# Fitting an antibody to a polar site on a vigilin-like protein

A surface rich in charged and polar groups is hard to bind because water already satisfies it. A binder must replace the hydrogen bonds it displaces and make use of what nonpolar surface there is. This vigilin-like protein from Euteleostomi posed that problem for an antibody Fv, with arginine, lysine, aspartate and serine lying beside a few hydrophobic side chains. Every structure and binding outcome here was predicted computationally, not measured.

Target sequence: ENERTKDLIVEQRFHRTIIGQKGEKIKEVRDKFPEVIINFPDPSQKSDIVQLRGPKNEVEKCAKFLQKIIADLIENSFSLSVPIFKQFHKNIIGKGGANIKKVRL

Starting Fv: VH: EVQLQESGTELVKPGASVKISCKASGYKLKKVNVHWVKQRPEQGLEWIGYIDLGKGDTKYNEKFKVKATLTADQSSSTAYMQLNSLTSEDSAVYFCKRDDKNDPLMQYWGQGTTLTVSS VL: DIELTQSPSSLSASLGGKVTITCKASQDADDGLGWYQHKPGKGPRLLIHYTFLSMPGIPSRFRGSGSGRDYSFSISNLEGGDIATYYCLQHLDPTTFGGGTKLEIK

In silico complex, binder last:
Amino acid sequence: ENERTKDLIVEQRFHRTIIGQKGEKIKEVRDKFPEVIINFPDPSQKSDIVQLRGPKNEVEKCAKFLQKIIADLIENSFSLSVPIFKQFHKNIIGKGGANIKKVRL
Amino acid sequence: EVQLQESGTELVKPGASVKISCKASGYKLKKVNVHWVKQRPEQGLEWIGYIDLGKGDTKYNEKFKVKATLTADQSSSTAYMQLNSLTSEDSAVYFCKRDDKNDPLMQYWGQGTTLTVSS
Amino acid sequence: DIELTQSPSSLSASLGGKVTITCKASQDADDGLGWYQHKPGKGPRLLIHYTFLSMPGIPSRFRGSGSGRDYSFSISNLEGGDIATYYCLQHLDPTTFGGGTKLEIK
């Protein structure tokens, strides 16, 4: 009924993965929530804000669905991020918890 | 709707410097990045760098790190690019692009500033 | 730097037709490609980013595809308003652009 805009905090490093290699993952989400518009920021914007727009109840459901996907990515990324982190240490002067969010595997 | 106001066409001598501006009207954007892009007909488009309009932080393409200096005046919502030690290779159209960090729908390009460096 | 080789540099097509523009990267463009439309007298407009993903308000007749080093962009049901120059770009540091494709419609 009421249209809502909701900002979902999603680290930029996960945007590509949520979209999927050929757009297949984001298509799954759009098929489940056809009334919800999902806007990803362009990489140039350097933003962790993914915007959801649509009917209030559908936006909230879509947000919860996406948050489950993100939580799964975070759990699995520990095992994946160790090789990535080592590679970035060699190629990037930065140290410790300073991660470059624009590059993902 | 936000409009970007840029410096007009510039004709300058080799060796001089020029400062090009990019001002947003009708919108206050403390959380924006301003990107600069160089366009030459046979060289295509080249990204120069960006500046965070609120913080003043910059990032440059290494090719332009000595040539270009990016600055900002947050109170007037104006970004500036100074080009130093001008040569004919600097003759180009220069675009600014403003990106809102919080709203993916808020991305705006200027119309371009033509710089001609002539002897 | 990742070089983007865009083909063709110009093309001509009929109203209602379809065109395809290719963009080949010198290395994997893992963040995916963006596609810009630039019309004379206007600022560029982002149509597609992340290779496949349309910006809000962009008709579905604009489509992107590809992965790795090989990317393409198509426009179907060509309209007079599609007359423009089109550019691919990638965001791995530094951002780089293709050479552009000038589209004319008869």
């Amino acid at each position: 009924e009421n249209e809502r805009t909701k900002d979902l905090i999603v680290e930029q490093r996960f945007h590509r993965t949520i979209i999927g290699q050929k757009g297949e993952k984001i298509k799954e989400v759009r098929d489940k929530f056809p009334e919800v518009i999902i806007n990803f920021p362009d990489p140039s914007q350097k933003s962790d804000i993914v915007q959801l727009r649509g009917p209030k109840n559908e936006v909230e459901k879509c947000a919860k669905f996406l948050q489950k996907i993100i939580a799964d990515l975070i759990e699995n990324s520990f095992s994946l991020s160790v090789p990535i982190f080592k590679q970035f240490h060699k190629n990037i002067i930065g140290k410790g918890g300073a991660n470059i969010k624009k590059v993902r595997l | 709707e936000v409009q970007l106001q840029e410096s007009g066409t510039e004709l300058v001598k080799p060796g001089a410097s020029v400062k090009i501006s990019c001002k947003a009207s009708g919108y206050k954007l403390k959380k924006v990045n301003v990107h600069w892009v160089k366009q030459r007909p046979e060289q295509g488009l080249e990204w120069i760098g960006y500046i965070d309009l609120g913080k003043g932080d910059t990032k440059y393409n290494e090719k332009f790190k000595v040539k270009a200096t990016l600055t900002a005046d947050q109170s007037s919502s104006t970004a500036y690019m100074q080009l130093n030690s001008l040569t004919s290779e600097d003759s180009a159209v220069y675009f600014c692009k403003r990106d809102d960090k919080n709203d993916p729908l808020m991305q705006y390009w200027g119309q371009g500033t033509t710089l001609t460096v002539s002897s | 730097d990742i070089e983007l080789t865009q083909s063709p540099s110009s093309l001509s097509a009929s109203l209602g037709g379809k065109v395809t523009i290719t963009c080949k990267a010198s290395q994997d463009a893992d963040d995916g490609l963006g596609w810009y439309q630039h019309k004379p007298g206007k600022g560029p407009r982002l149509l597609i980013h992340y290779t496949f993903l349309s910006m809000p308000g962009i008709p579905s007749r604009f489509r992107g595809s590809g992965s790795g080093r090989d990317y393409s962009f198509s426009i179907s049901n060509l309209e007079g308003g599609d007359i423009a120059t089109y550019y691919c770009l990638q965001h791995l540091d530094p951002t780089t652009f293709g050479g552009g494709t000038k589209l004319e419609i008869k």

Binder residues carry H: for the heavy chain or L: for the light, and target residues have no prefix. Numbering is sequential along each chain. Each step mutated the best design so far, called the baseline, and was compared with it.

## CDR-L1 and the basic patch

Step 1, L:D31E, ranked higher than the starting design and became the baseline. The aspartate in CDR-L1 had only grazed R16. Glutamate formed a salt bridge with it, packed against R16 and Q21, and hydrogen-bonded to the K22 backbone. The extra methylene probably brought the same charge within reach of these partners.

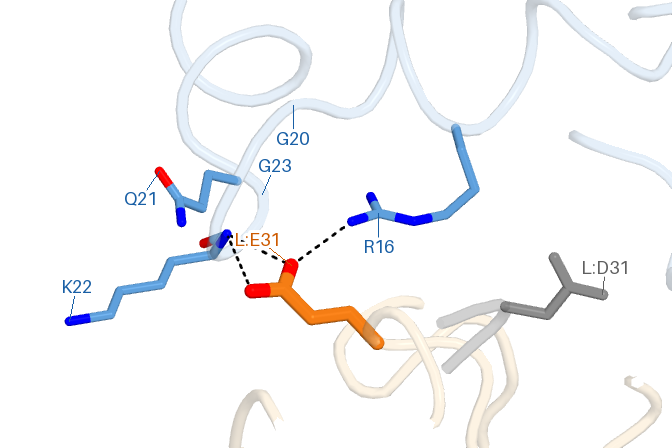
L:D31E beside R16, Q21 and K22, with the old binder laid onto the new pose, the old side chain gray, the new one orange and target residues blue. Throughout, dashed lines are the polar contacts of just the one model drawn; only those that persist from model to model count as bonds in the text.

## Around the loop from F40 to S47

In step 2, H:D99E was predicted to destabilize the complex severely. This CDR-H3 aspartate had hydrogen-bonded to S44 and rested against Q45, whereas the variant could not be placed reliably. The lengthening that helped in CDR-L1 may here have overshot a partner already within reach.

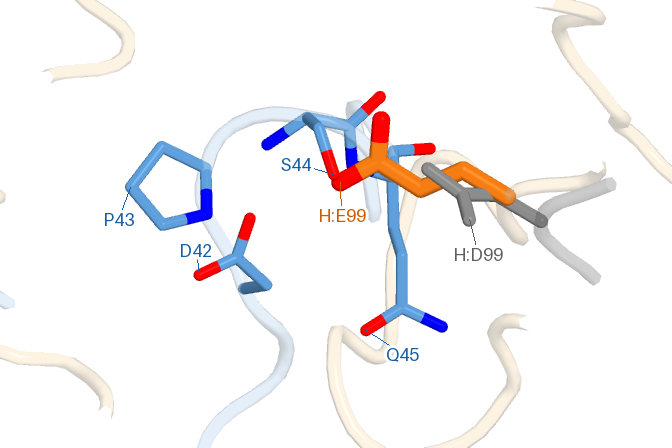
H:D99E laid onto the baseline pose near S44 and Q45.

Step 3 combined H:N102M/L:H49W and ranked far lower. H:N102 in CDR-H3 had only brushed D7 and I49, while framework residue L:H49 had packed against F40 and D42 and hydrogen-bonded to D42. No dependable pose emerged. Tryptophan may have been too bulky, but the paired mutations left the blame unassigned.

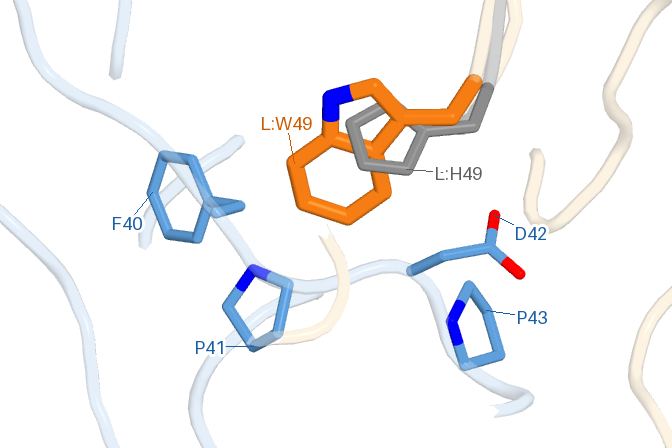
L:H49W on the baseline pose beside F40, P41 and D42.

L:G32D, in step 4, was computed to be strongly unfavorable. This CDR-L1 glycine had no steady target contact, and the variant's placement was uncertain, so contacts did not explain the loss. Glycine may have provided room or a backbone shape that aspartate disturbed.

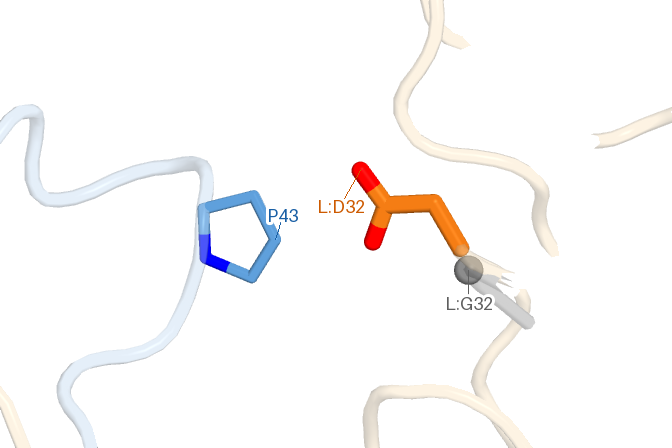
L:G32D superimposed on the baseline pose near P43.

With H:N102F, step 5 left the ranking essentially unchanged, and the mutation was not kept. Phenylalanine packed against I49, which asparagine had only skimmed. An added hydrophobic contact was evidently not enough to improve the design.

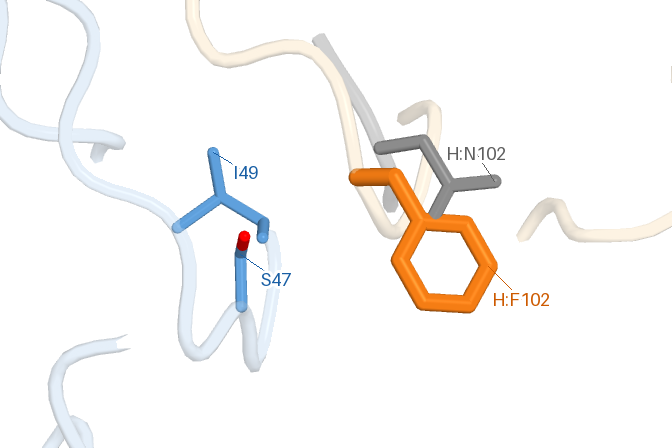
H:N102F next to S47 and I49.

Step 6, H:P104D, ranked far below the baseline. The CDR-H3 proline had nestled against N39, P41 and Q51, and the variant had no trustworthy pose. Aspartate probably cost both a compact packing surface and backbone rigidity, while adding a charge that would be expensive to bury.

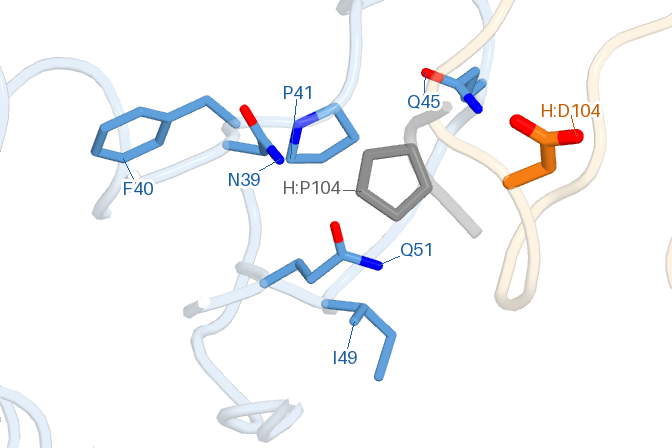
H:P104D on the baseline pose among N39, P41 and Q51.

## CDR-L2 and the adjoining framework

L:H49F was predicted in step 7 to destabilize the complex greatly. Histidine had lain against F40 and D42, and with phenylalanine the binding geometry was unresolved. Phenylalanine keeps an aromatic ring but cannot hydrogen-bond to D42, which suggested that the ring's polarity mattered.

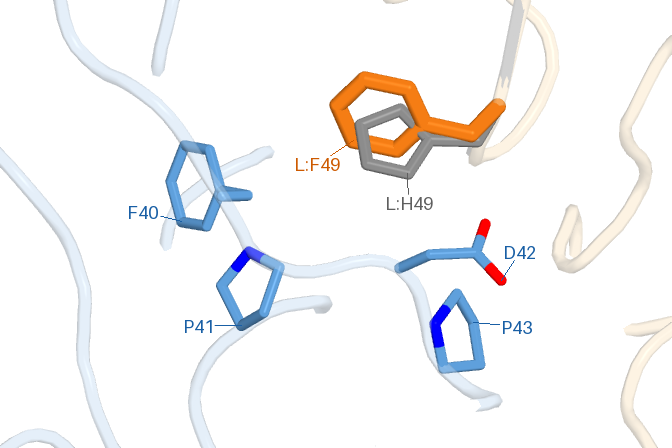
L:H49F overlaid on the baseline pose by F40, P41 and D42.

Step 8, H:Q107N/L:H49D, was computed to be highly unfavorable. It gave no reliable pose. Shortening H:Q107 in CDR-H3 might have withdrawn it from Q45, while L:D49 would have lost histidine's packing and set a negative charge near D42. Neither mutation was tested alone.

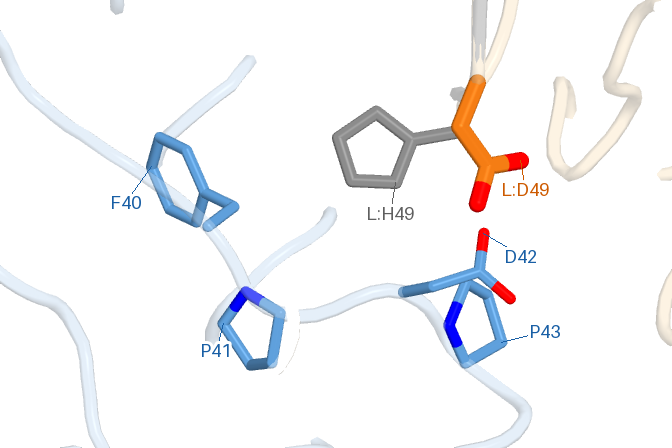
L:H49D on the baseline pose alongside F40 through P43.

The design ranked far lower with L:Y50K in step 9. The CDR-L2 tyrosine had spanned R16, I19 and P43, and the lysine variant could not be positioned with confidence. A flexible cation was probably a poor substitute for a broad ring, especially beside arginine.

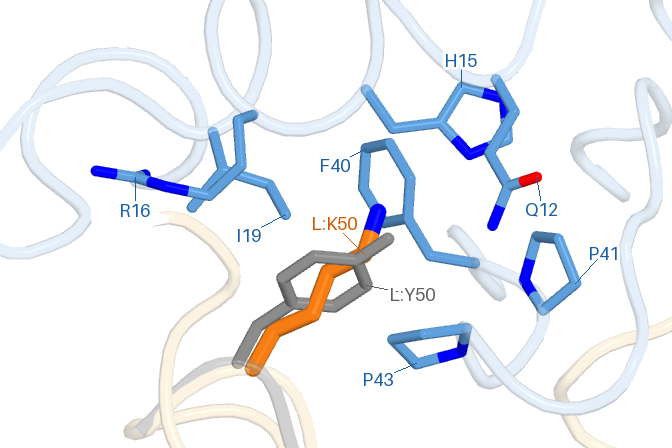
L:Y50K laid onto the baseline pose near R16, I19 and P43.

Step 10, L:L53I, was predicted to destabilize the complex sharply. This CDR-L2 leucine had packed against I19 and F40, and its isomer yielded no convincing pose. Isoleucine is similarly hydrophobic but branches nearer the backbone, so shape was the likely problem.

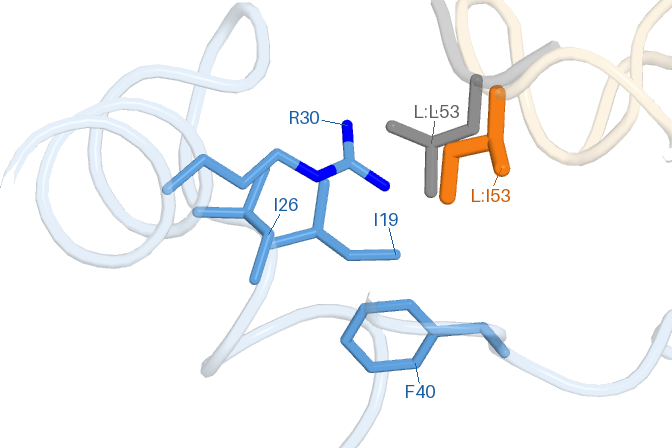
L:L53I on the baseline pose with I19, I26, R30 and F40.

## The heavy-chain loops and CDR-L1

Step 11 paired H:D99L/L:E31D and ranked much lower. Leucine could not supply the hydrogen bond to S44, and the reversion shortened the side chain that had reached R16, Q21 and K22. The pose became uncertain. Step 1 had already favored glutamate, but the leucine's share of the loss was not isolated.

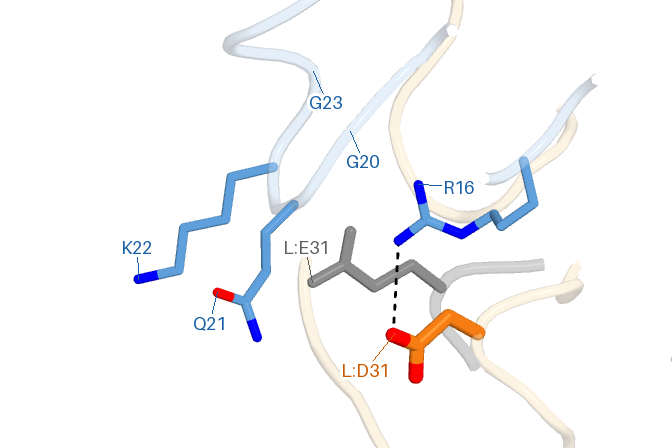
L:E31D near R16, Q21 and K22.

In step 12, H:L105F was computed to be unfavorable. The CDR-H3 leucine had made glancing contact with N39, Q51 and R53, whereas phenylalanine packed against N39, F40, P41 and Q51. Its neighbors changed too: the backbone hydrogen bond to Q45 passed from H:D103 to H:P104, which also traded Q51 for I49. Farther away, L:S67 met K22. The rearrangement may have cost more than the ring's packing returned.

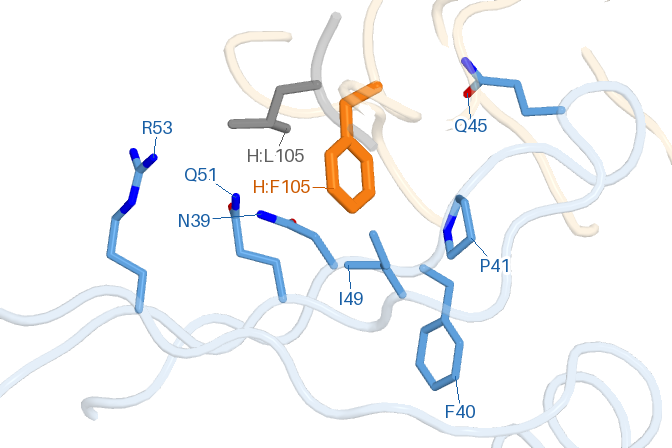
H:L105F among N39, F40, P41 and Q51.

H:N33V/H:K55D, step 13, was predicted to stabilize the complex, and both mutations entered the baseline. In CDR-H1, asparagine had hovered at the edge of S44, Q45 and K46. Valine packed against K46, as H:K101 now did too, plausibly exploiting the hydrocarbon stem of that target lysine. Neither H:K55 nor H:D55 in CDR-H2 held a steady contact, although the charge reversal might have helped at a distance. The credit belonged to the pair.

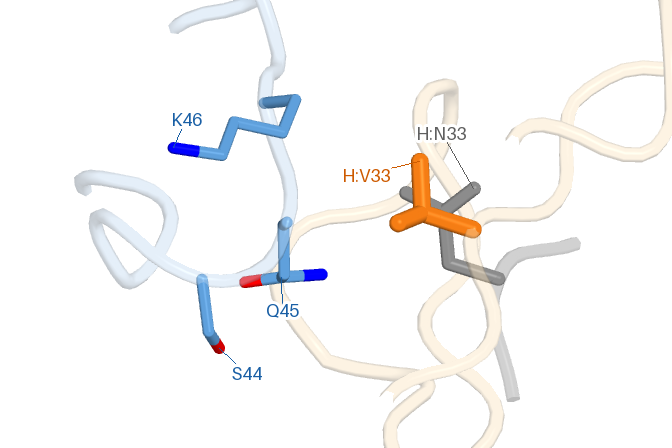
H:N33V beside S44, Q45 and K46.

Step 14, H:L105N, ranked higher and was carried forward. Both side chains only grazed N39 and Q51, so the contacts offered no explanation. A smaller, polar residue may simply have suited this loosely engaged position better than leucine or phenylalanine.

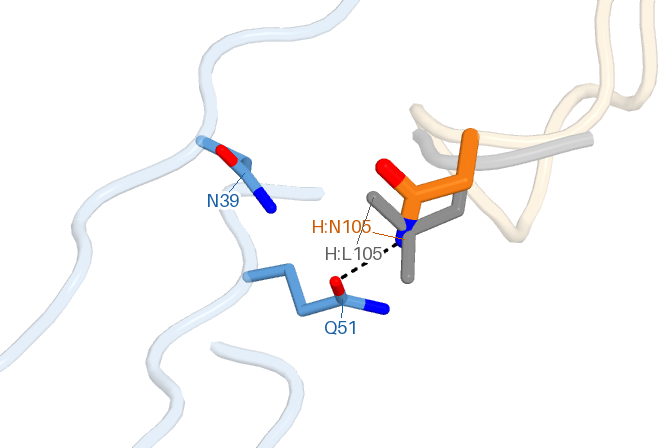
H:L105N near N39 and Q51.

## The rim of the interface

Step 15, H:N102D/L:G32D, ranked lower. H:D102 stayed marginal, like the asparagine before it, skimming D7, S47 and I49. L:D32 gained a salt bridge to R104, but L:H91 in CDR-L3 lost its packing against S44. Both designs containing L:G32D thus fell behind, although its effect here could not be separated from its partner's.

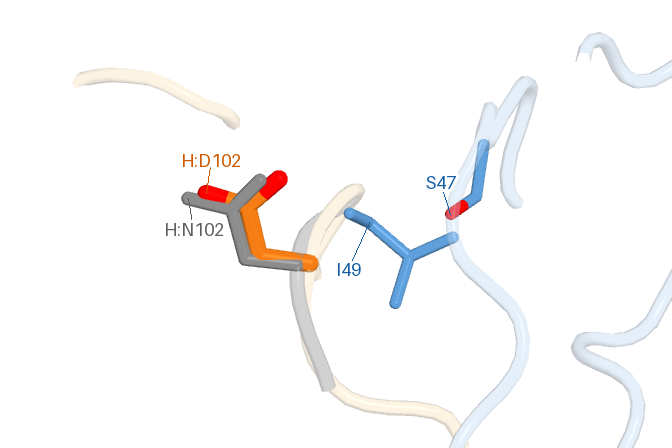
H:N102D beside S47 and I49.

L:D30W was computed to be unfavorable in step 16. Tryptophan kept this CDR-L1 position's backbone hydrogen bond to R16 but replaced a salt bridge with packing. Meanwhile, L:E31 stopped packing against R16, and H:P104 against N39. The arginine seemed better served by a small opposite charge than by a large ring.

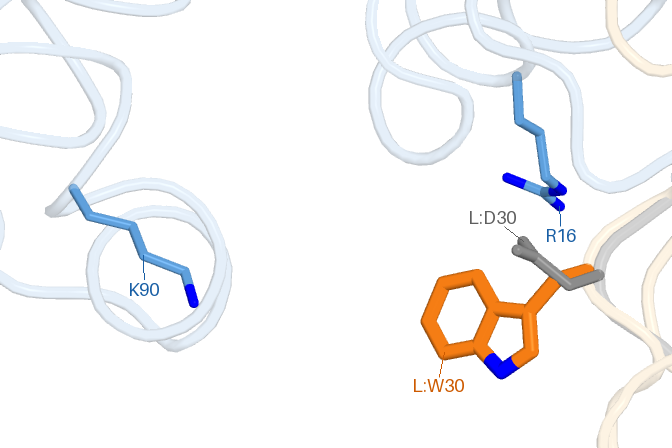
L:D30W with R16 and K90.

Step 17, L:F52L, ranked about level with the baseline and was not adopted. Leucine preserved the CDR-L2 contact with K22 and added G23, while L:H91 lost a hydrogen bond to D42. These changes may have offset each other, and an aromatic ring appeared dispensable here.

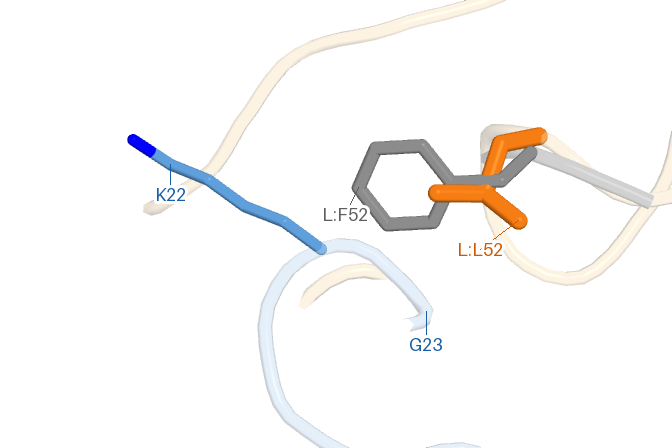
L:F52L next to K22 and G23.

In step 18, H:Y50I/H:K101I was predicted to destabilize the complex heavily. H:I50 in CDR-H2 still touched K46, as tyrosine had. H:I101 in CDR-H3 retained the backbone hydrogen bond to S47 but shifted its packing from K46 to S47, and H:D99 no longer packed against S44. A looser hold on this target loop was a plausible cause, though neither mutation was isolated.

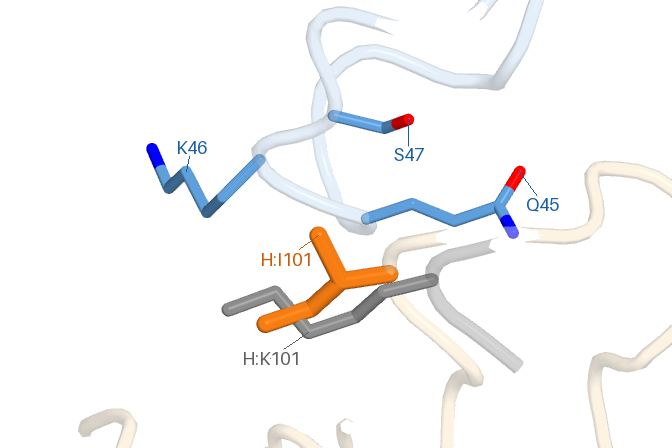
H:K101I alongside Q45, K46 and S47.

## The interface as a whole

The best design was the baseline set in step 14, carrying H:N33V/H:K55D/H:L105N/L:D31E. It ranked far higher than the start, and its interface was predicted with confidence.

Final Fv: VH: EVQLQESGTELVKPGASVKISCKASGYKLKKVVVHWVKQRPEQGLEWIGYIDLGDGDTKYNEKFKVKATLTADQSSSTAYMQLNSLTSEDSAVYFCKRDDKNDPNMQYWGQGTTLTVSS VL: DIELTQSPSSLSASLGGKVTITCKASQDADEGLGWYQHKPGKGPRLLIHYTFLSMPGIPSRFRGSGSGRDYSFSISNLEGGDIATYYCLQHLDPTTFGGGTKLEIK

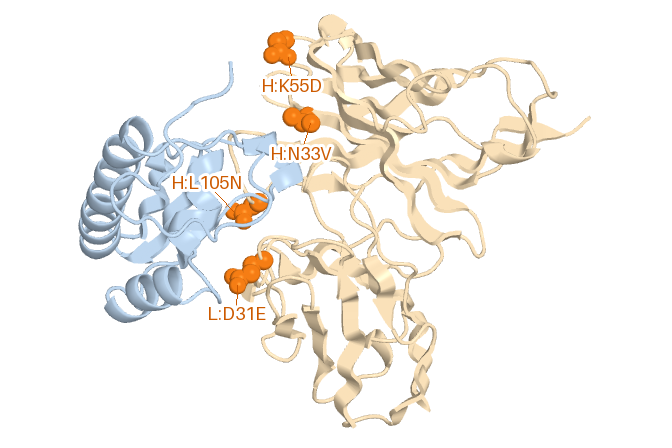
The final complex, with the target pale blue, the binder pale orange and side chains that differ from the start as orange spheres.

The predictions favored precisely sized polar groups around the target's central loop. H:H35, H:K97 and H:D99 hydrogen-bonded to S44, H:Q107 and the CDR-H3 backbone to Q45, and L:H49 and L:H91 to D42. Shape-matched packing surrounded them, with proline at H:104 against P41, tyrosine at L:50 and leucine at L:53 over I19, and H:V33, H:Y50 and H:K101 around K46. Facing R16, the preference was for acids, aspartate at L:30 and the longer glutamate at L:31. Asparagine was favored at H:105, while H:102 tolerated phenylalanine and L:52 tolerated leucine.

The predictions argued against lengthening H:D99, replacing L:H49, changing the branching of L:L53, adding bulky rings at H:105 or L:30, or swapping H:Y50 and H:K101 together for isoleucine. They also disfavored aspartate at L:32 or H:104 and lysine at L:50. Overall, they favored side chains that reached an available partner while leaving the central hydrogen bonds in place.